# A nanobody against an MqsA family antitoxin

A tyrosine set in a run of acidic residues marked the site on this target, a type II toxin-antitoxin system antitoxin of the MqsA family. Its strand lay between cysteine-bearing loops and a helix.

Target sequence: MKCVICKNGETKPGRATVTLERQETTLVIKNVPAEVCANCGEEYVDEKAASRLLKTAEEVAQRGVQVDVRSYEAA

Starting nanobody: EVQLVESGGGLVQPGGSLRLSCAASGSFISIFSNAWYRQAPGKGRELVAGIDRNGRTYYADSVKGRFTISRDNAKNTLYLQMNSLRPEDTAVYYCAFISPRAEDGGPYYYWGQGTLVTVSS

In silico complex, binder last:
């Protein structure tokens, strides 16, 4: 898609590292699928990936884990 | 069920300052690209400032040097500091979270309700 922030580039398939913080829990998820702008580098996480990340963060926080680092594809 | 609520708008004199806040719930601000848009009466909605997931910022030329976008991931809140305000900055300001649509990869926007900023003597 055309980048909606810089308006000068097109996005291409890529990967992003997403860090989610809530209270005392930090979750870092590597290799999240994203659309990455070739001009400005803006990373766009689609709605499907975003929903999965939210569910993961809720499960990790429920277990009382303070720090968790994982790969999106590590199933 | 992403919900965005803007606040901090109001009436201010030219040269004044305001700080807008956008409180997010139902998801994490750090998952999305974040931006502030504005819409003046009779005009289209225009991008004012953006912040990427790595903290890199972007500003419209009309506000560069006067406005500062920032966020606090722990508070799940996006901010816009507006300095040296001018009458042409009068608009409803919206925060937005941006995600590609699953069906066609085009941009999908989560919008707040907007907060009115009026710059007038």
């Amino acid at each position: 898609m055309k980048c909606v922030i810089c308006k000068n580039g097109e996005t291409k398939p890529g990967r992003a590292t997403v860090t989610l913080e809530r209270q005392e829990t930090t979750l870092v998820i590597k290799n999240v699928p994203a659309e990455v702008c070739a001009n400005c580098g803006e990373e766009y996480v689609d709605e499907k990936a975003a929903s999965r990340l939210l569910k993961t963060a809720e499960e990790v926080a429920q277990r009382g884990v303070q720090v968790d680092v994982r790969s999106y594809e590590a199933a | 069920e992403v919900q965005l609520v803007e606040s901090g708008g109001g009436l201010v004199q030219p040269g004044g300052s305001l700080r807008l806040s956008c409180a997010a719930s139902g998801s994490f601000i750090s998952i999305f690209s974040n931006a502030w848009y504005r819409q003046a009466p009779g005009k289209g909605r225009e991008l004012v400032a953006g912040i990427d997931r790595n903290g890199r910022t972007y500003y419209a030329d009309s506000v560069k040097g006067r406005f500062t976008i920032s966020r606090d991931n722990a508070k799940n809140t996006l901010y816009l500091q507006m300095n040296s305000l001018r009458p042409e900055d009068t608009a409803v300001y919206y925060c937005a979270f941006i995600s590609p649509r699953a069906e066609d990869g085009g941009p999908y926007y989560y919008w707040g309700q907007g907060t009115l900023v009026t710059v007038s003597s």

Numbering ran sequentially along each chain, with no antibody scheme. All structures and mutational effects were inferred from computed predictions, and none was measured.

The tyrosine, target Y44, initially lay against binder S33, I98 and P100. Each variant was built on the best design so far, the incumbent, and compared with it.

## The acidic stretch and the CDR1 edge

With S99T+Y110R in CDR3, the starting design was predicted to be matched as a binder. T99 rested against target E47 but lost serine's hydrogen bonds to the backbone of target V45 and E47. R110, despite its complementary charge, found no steady partner where tyrosine had grazed E47. Neither mutation was kept.

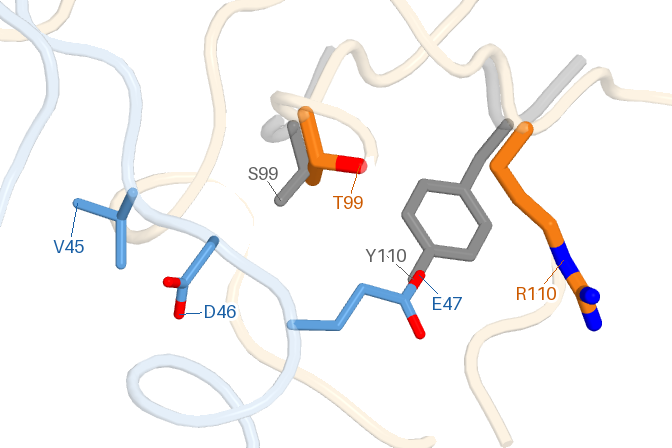
S99T+Y110R beside target V45, D46 and E47, with old side chains gray, new ones orange and target residues blue. Each close-up shows one of several predicted models, with close polar atoms joined by dashes; the description keeps to bonds found in a majority of the models.

When S30P+Y109D was applied, in CDR1 and CDR3 respectively, predicted binding weakened, and no reliable pose emerged. Binder S30 had hydrogen-bonded to the backbone of target T19, which proline's side chain cannot do, while Y109 had only brushed target V4. Either mutation could have been responsible.

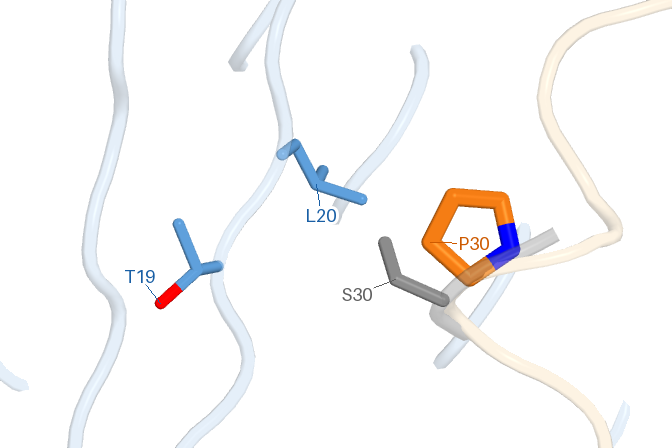
S30P near target T19 and L20.

With G105N, the binder was expected to bind about as tightly. This CDR3 glycine had skimmed target M1. Asparagine reached target E35, while binder R53 lost its packing on target V45, and the incumbent stayed.

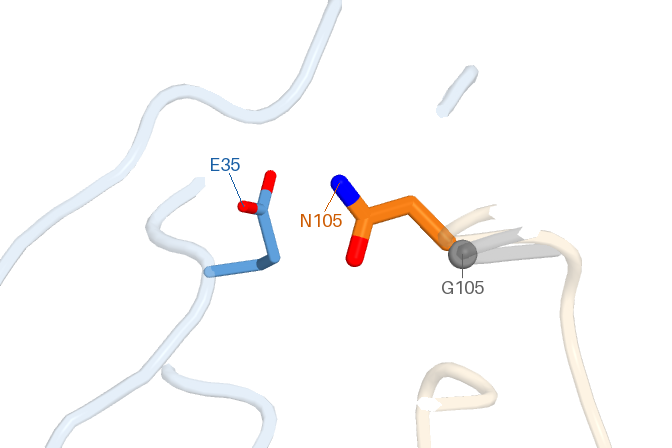
G105N near target E35.

## CDR1 against the helix

F28T left the nanobody a weaker predicted binder, with no dependable pose. The phenylalanine had lain against target L20, R22, L54 and A57, a largely nonpolar patch where strand meets helix. A small polar residue probably covered it poorly.

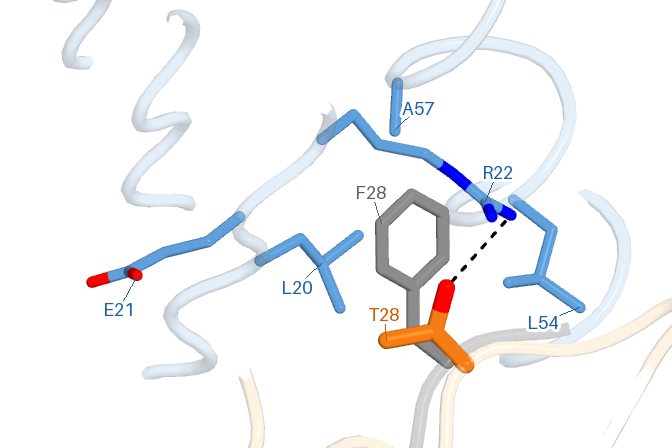
F28T with target L20, E21, R22, L54 and A57.

With F32Y in place, the target was predicted to be better engaged, making this the new incumbent. Both rings packed on target A50, and the added hydroxyl had no evident partner. Elsewhere, binder Y110 gained a hydrogen bond to target E47, and binder R53 traded a backbone bond at target T17 for one at E43. Any benefit seemed indirect.

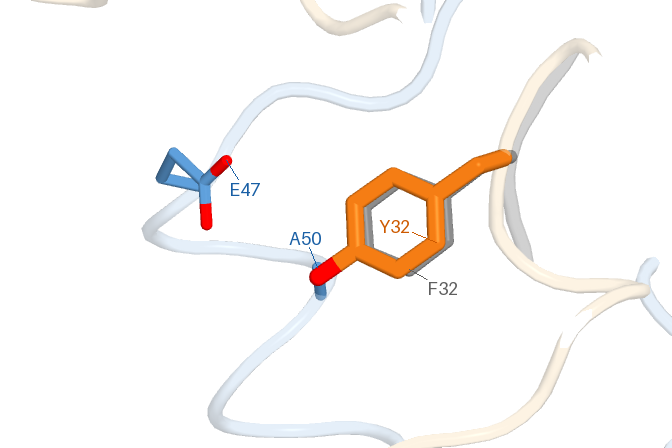
F32Y beside target E47 and A50.

When F28T was tried on this new background, the incumbent was by far the better predicted binder. The ring's contacts with target L20, R22, L54 and A57 again gave way to an uncertain pose, reinforcing the case for nonpolar cover there.

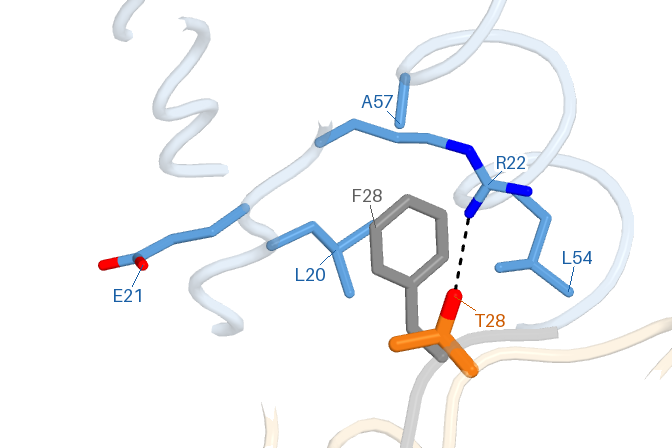
F28T on the Y32 background, with target L20, R22, L54 and A57.

## CDR3 and CDR2 along the central strand

When P100V was applied in CDR3, modelled binding strengthened, and the mutation was carried forward. Valine kept proline's packing on target M1, Y44 and D46, exchanged V45 for E35, and formed a main-chain hydrogen bond with target E47. Proline lacks an amide hydrogen, so freeing the backbone to pair with the target plausibly helped, even though binder Y110 lost its hold on E47.

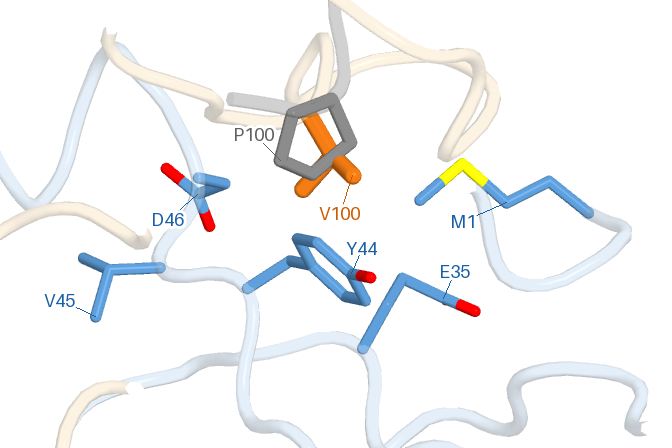
P100V among target M1, E35, Y44, V45 and D46.

With N54S in CDR2, the binder was expected to hold just as tightly. Asparagine had hardly reached target E43, and serine made no lasting contact, suggesting a peripheral position. Binder S30 lost its bond to target T19 without apparent cost. The incumbent stood.

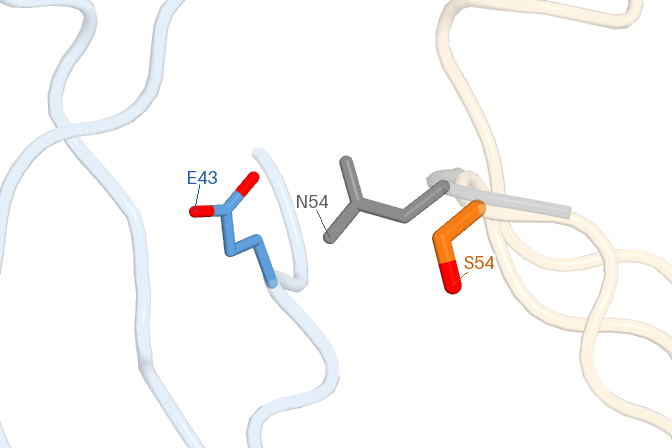
N54S near target E43.

A102P left the nanobody an equally good binder in the prediction and was not adopted. Both CDR3 residues packed on target D46 and K48. Binder S99 and Y110 gained hydrogen bonds to target E47, perhaps offset by losses at target V45 and I5.

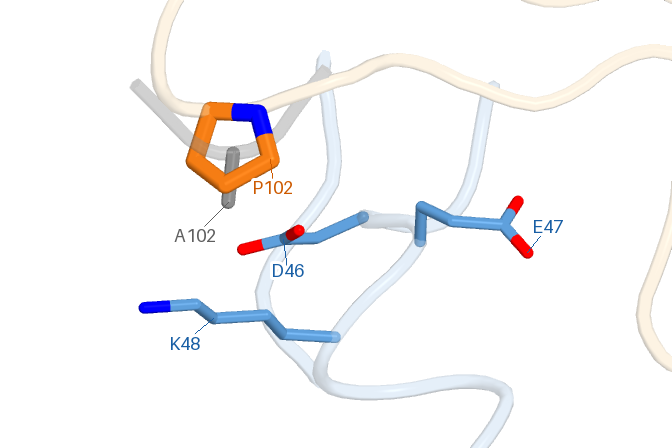
A102P beside target D46, E47 and K48.

With D52Y in place, predicted engagement of the target improved, giving a new incumbent. The CDR2 aspartate had sat close to the like charge of target E42. Tyrosine still packed on E42 and extended to target I5 and C40. Relief of repulsion and added nonpolar contact probably both contributed, although binder S99 lost its bonds to the target backbone.

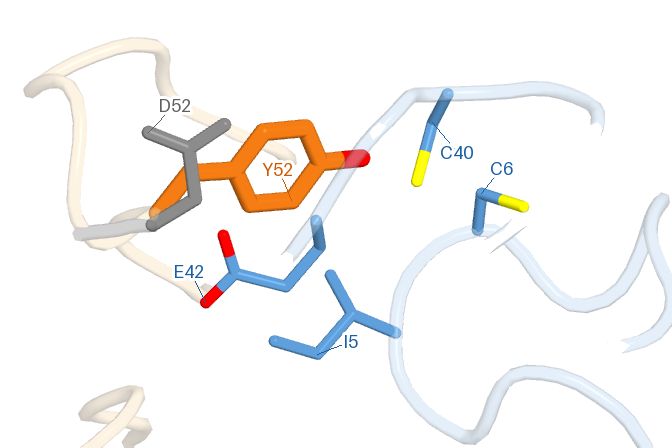
D52Y among target I5, C6, C40 and E42.

## The helix-side contacts of CDR1

With Y32N, the incumbent was predicted to remain much the better binder. Asparagine left target A50 to pack on V45 and hydrogen-bond to its backbone, while binder S33 lost its packing on target E42 and Y44. New backbone bonds from CDR3 apparently could not replace an aromatic ring against the helix.

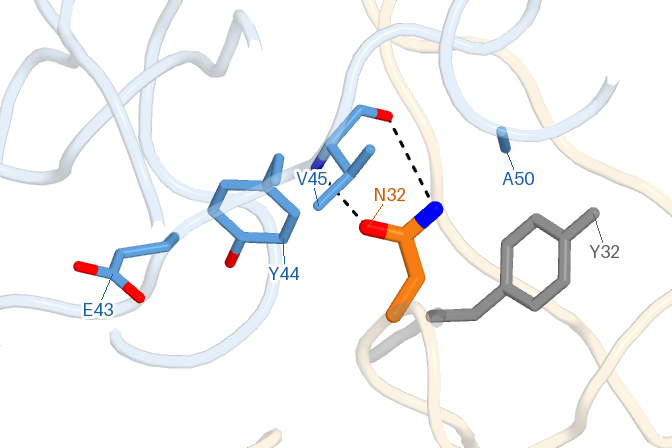
Y32N with target E43, Y44, V45 and A50.

When the reversion Y32F was applied, computed binding persisted essentially unchanged, so Y32 stayed. Phenylalanine covered target A50 as tyrosine had, and binder S99 regained its bonds to the target backbone. The ring seemed to be the important feature, with the hydroxyl's earlier advantage depending on context.

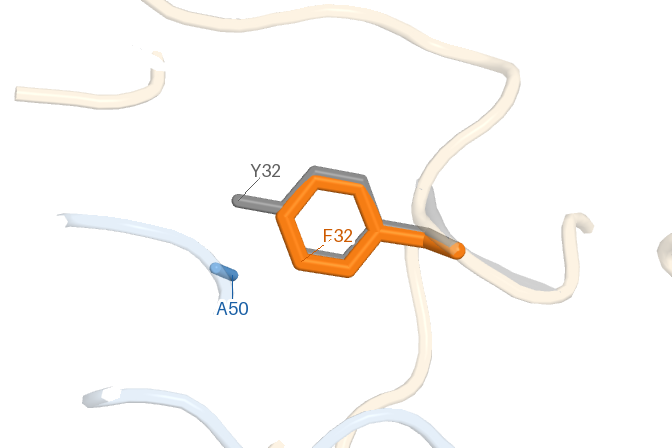
Y32F against target A50.

With F28V+S99A, the binder was expected to bind as tightly as the incumbent, which was retained. V28 kept only target L20 from the phenylalanine's patch, while A99 packed on target E47, which serine had scarcely touched. Valine resembles threonine in shape, so the contrast with F28T suggested that nonpolar character mattered more than size. However, the background differed, and S99A might have compensated.

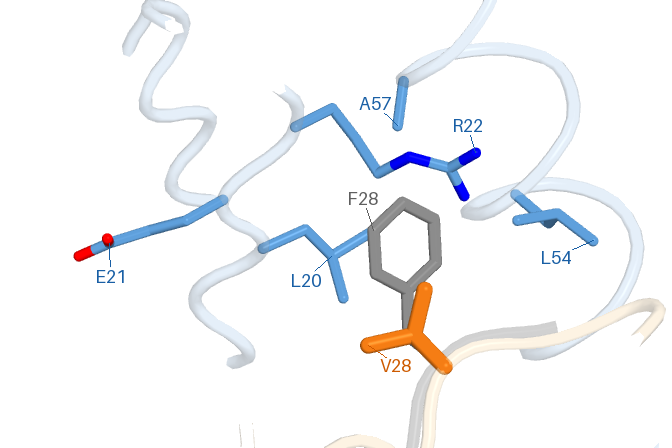
F28V with target L20, E21, R22, L54 and A57.

## The cysteine loop and the rim of the site

Y58H+G106R left the nanobody a stronger predicted binder, and both mutations were kept. In CDR2, H58 preserved tyrosine's packing on target I5, added C6 and hydrogen-bonded to the I5 backbone. In CDR3, R106 only grazed target M1, as glycine had. Binder A102 and Y110 also gained bonds to target D46 and E47, respectively. Histidine offered the more visible explanation, but neither mutation was tested alone.

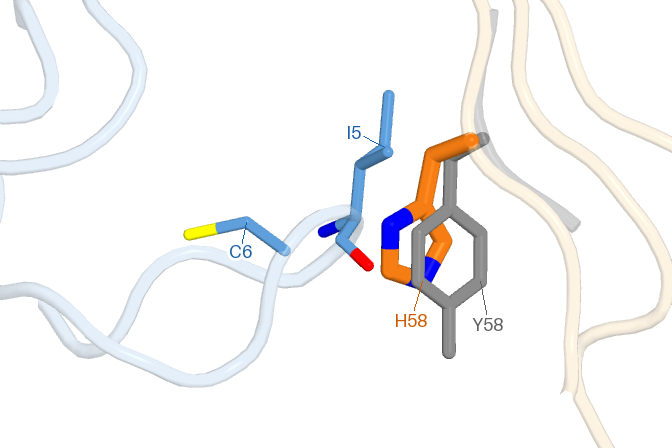
Y58H against target I5 and C6.

With F28W in place, the target was predicted to be engaged less well than by the incumbent. Tryptophan retained target L20, R22 and A57 and added E21, but lost L54. The larger ring may have sat further toward the strand at the expense of the helix, and it was discarded.

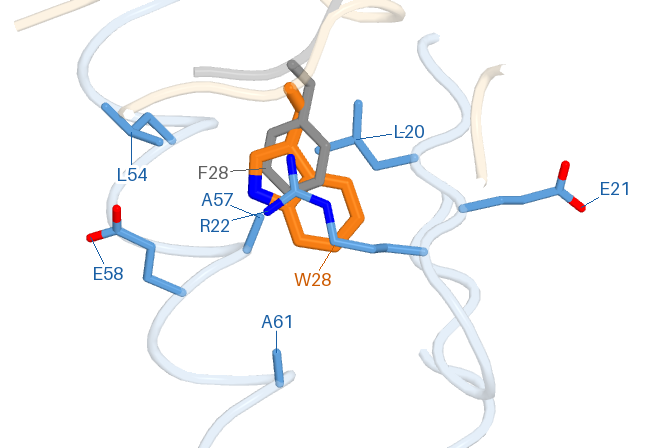
F28W with target L20, E21, R22, L54, A57, E58 and A61.

Against F28Y+P107S, the incumbent was again the better predicted binder. Y28 kept all of phenylalanine's partners and added a hydrogen bond to target R22. In CDR3, S107 held target M1 but lost proline's contact with V4. Either that loss or a hydroxyl on the nonpolar patch could have explained the decline.

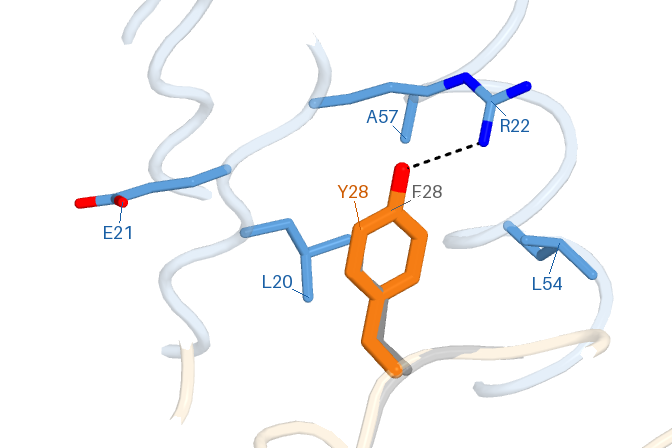
F28Y with target L20, E21, R22, L54 and A57.

When G105L was applied, predicted binding was about the same, and the mutation was not taken up. Leucine packed on target E35 where glycine had merely brushed M1. Asparagine had behaved similarly, suggesting that this contact added little, whether polar or nonpolar.

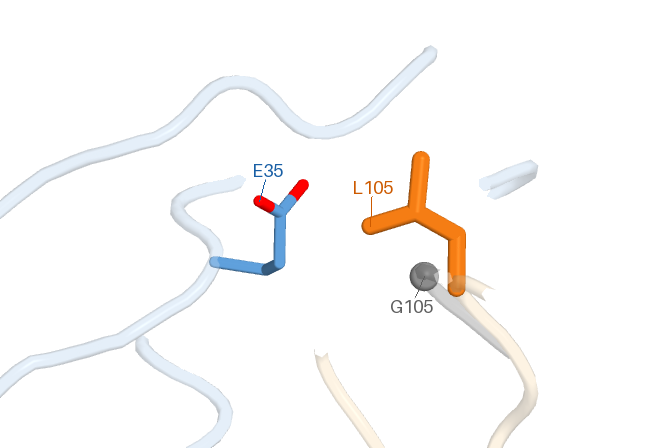
G105L near target E35.

## The whole interface

The best design carried F32Y+D52Y+Y58H+P100V+G106R. It was predicted to bind far better than the starting nanobody, with a confidently modelled interface.

Final sequence: EVQLVESGGGLVQPGGSLRLSCAASGSFISIYSNAWYRQAPGKGRELVAGIYRNGRTHYADSVKGRFTISRDNAKNTLYLQMNSLRPEDTAVYYCAFISVRAEDGRPYYYWGQGTLVTVSS

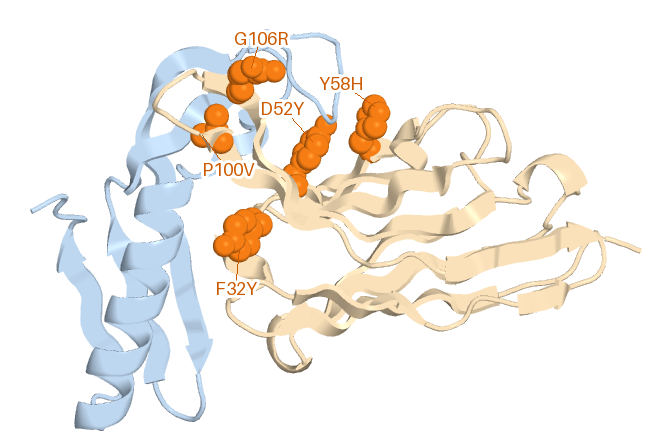
The final complex, with the target pale blue, the binder pale orange and side chains that differ from the start as orange spheres.

On the helix side, the predictions favored an aromatic ring at binder position 32 against target A50, and a nonpolar residue at 28 over target L20 and L54. Phenylalanine was never bettered at 28, though valine was tolerated alongside S99A.

At the cysteine loops, they favored an uncharged ring at binder 52, spanning target I5, C40 and E42, and, less certainly, histidine at 58. Along the central strand, they favored valine at binder 100, packing on target Y44 with its backbone free to pair with V45 and E47. Binder I31, S33, R53 and I98 supported this core but were never varied. In the final model, binder R53 and E103 formed salt bridges with target E43 and K48, respectively. Binder positions 54, 102 and 105 appeared tolerant.

The predictions argued against an acid facing target E42, proline at binder 100, small polar residues at 28 or 32, and tryptophan at 28. They also disfavored the pairs S30P+Y109D and F28Y+P107S. Added hydrogen bonds did not rescue variants that gave up important-looking nonpolar packing.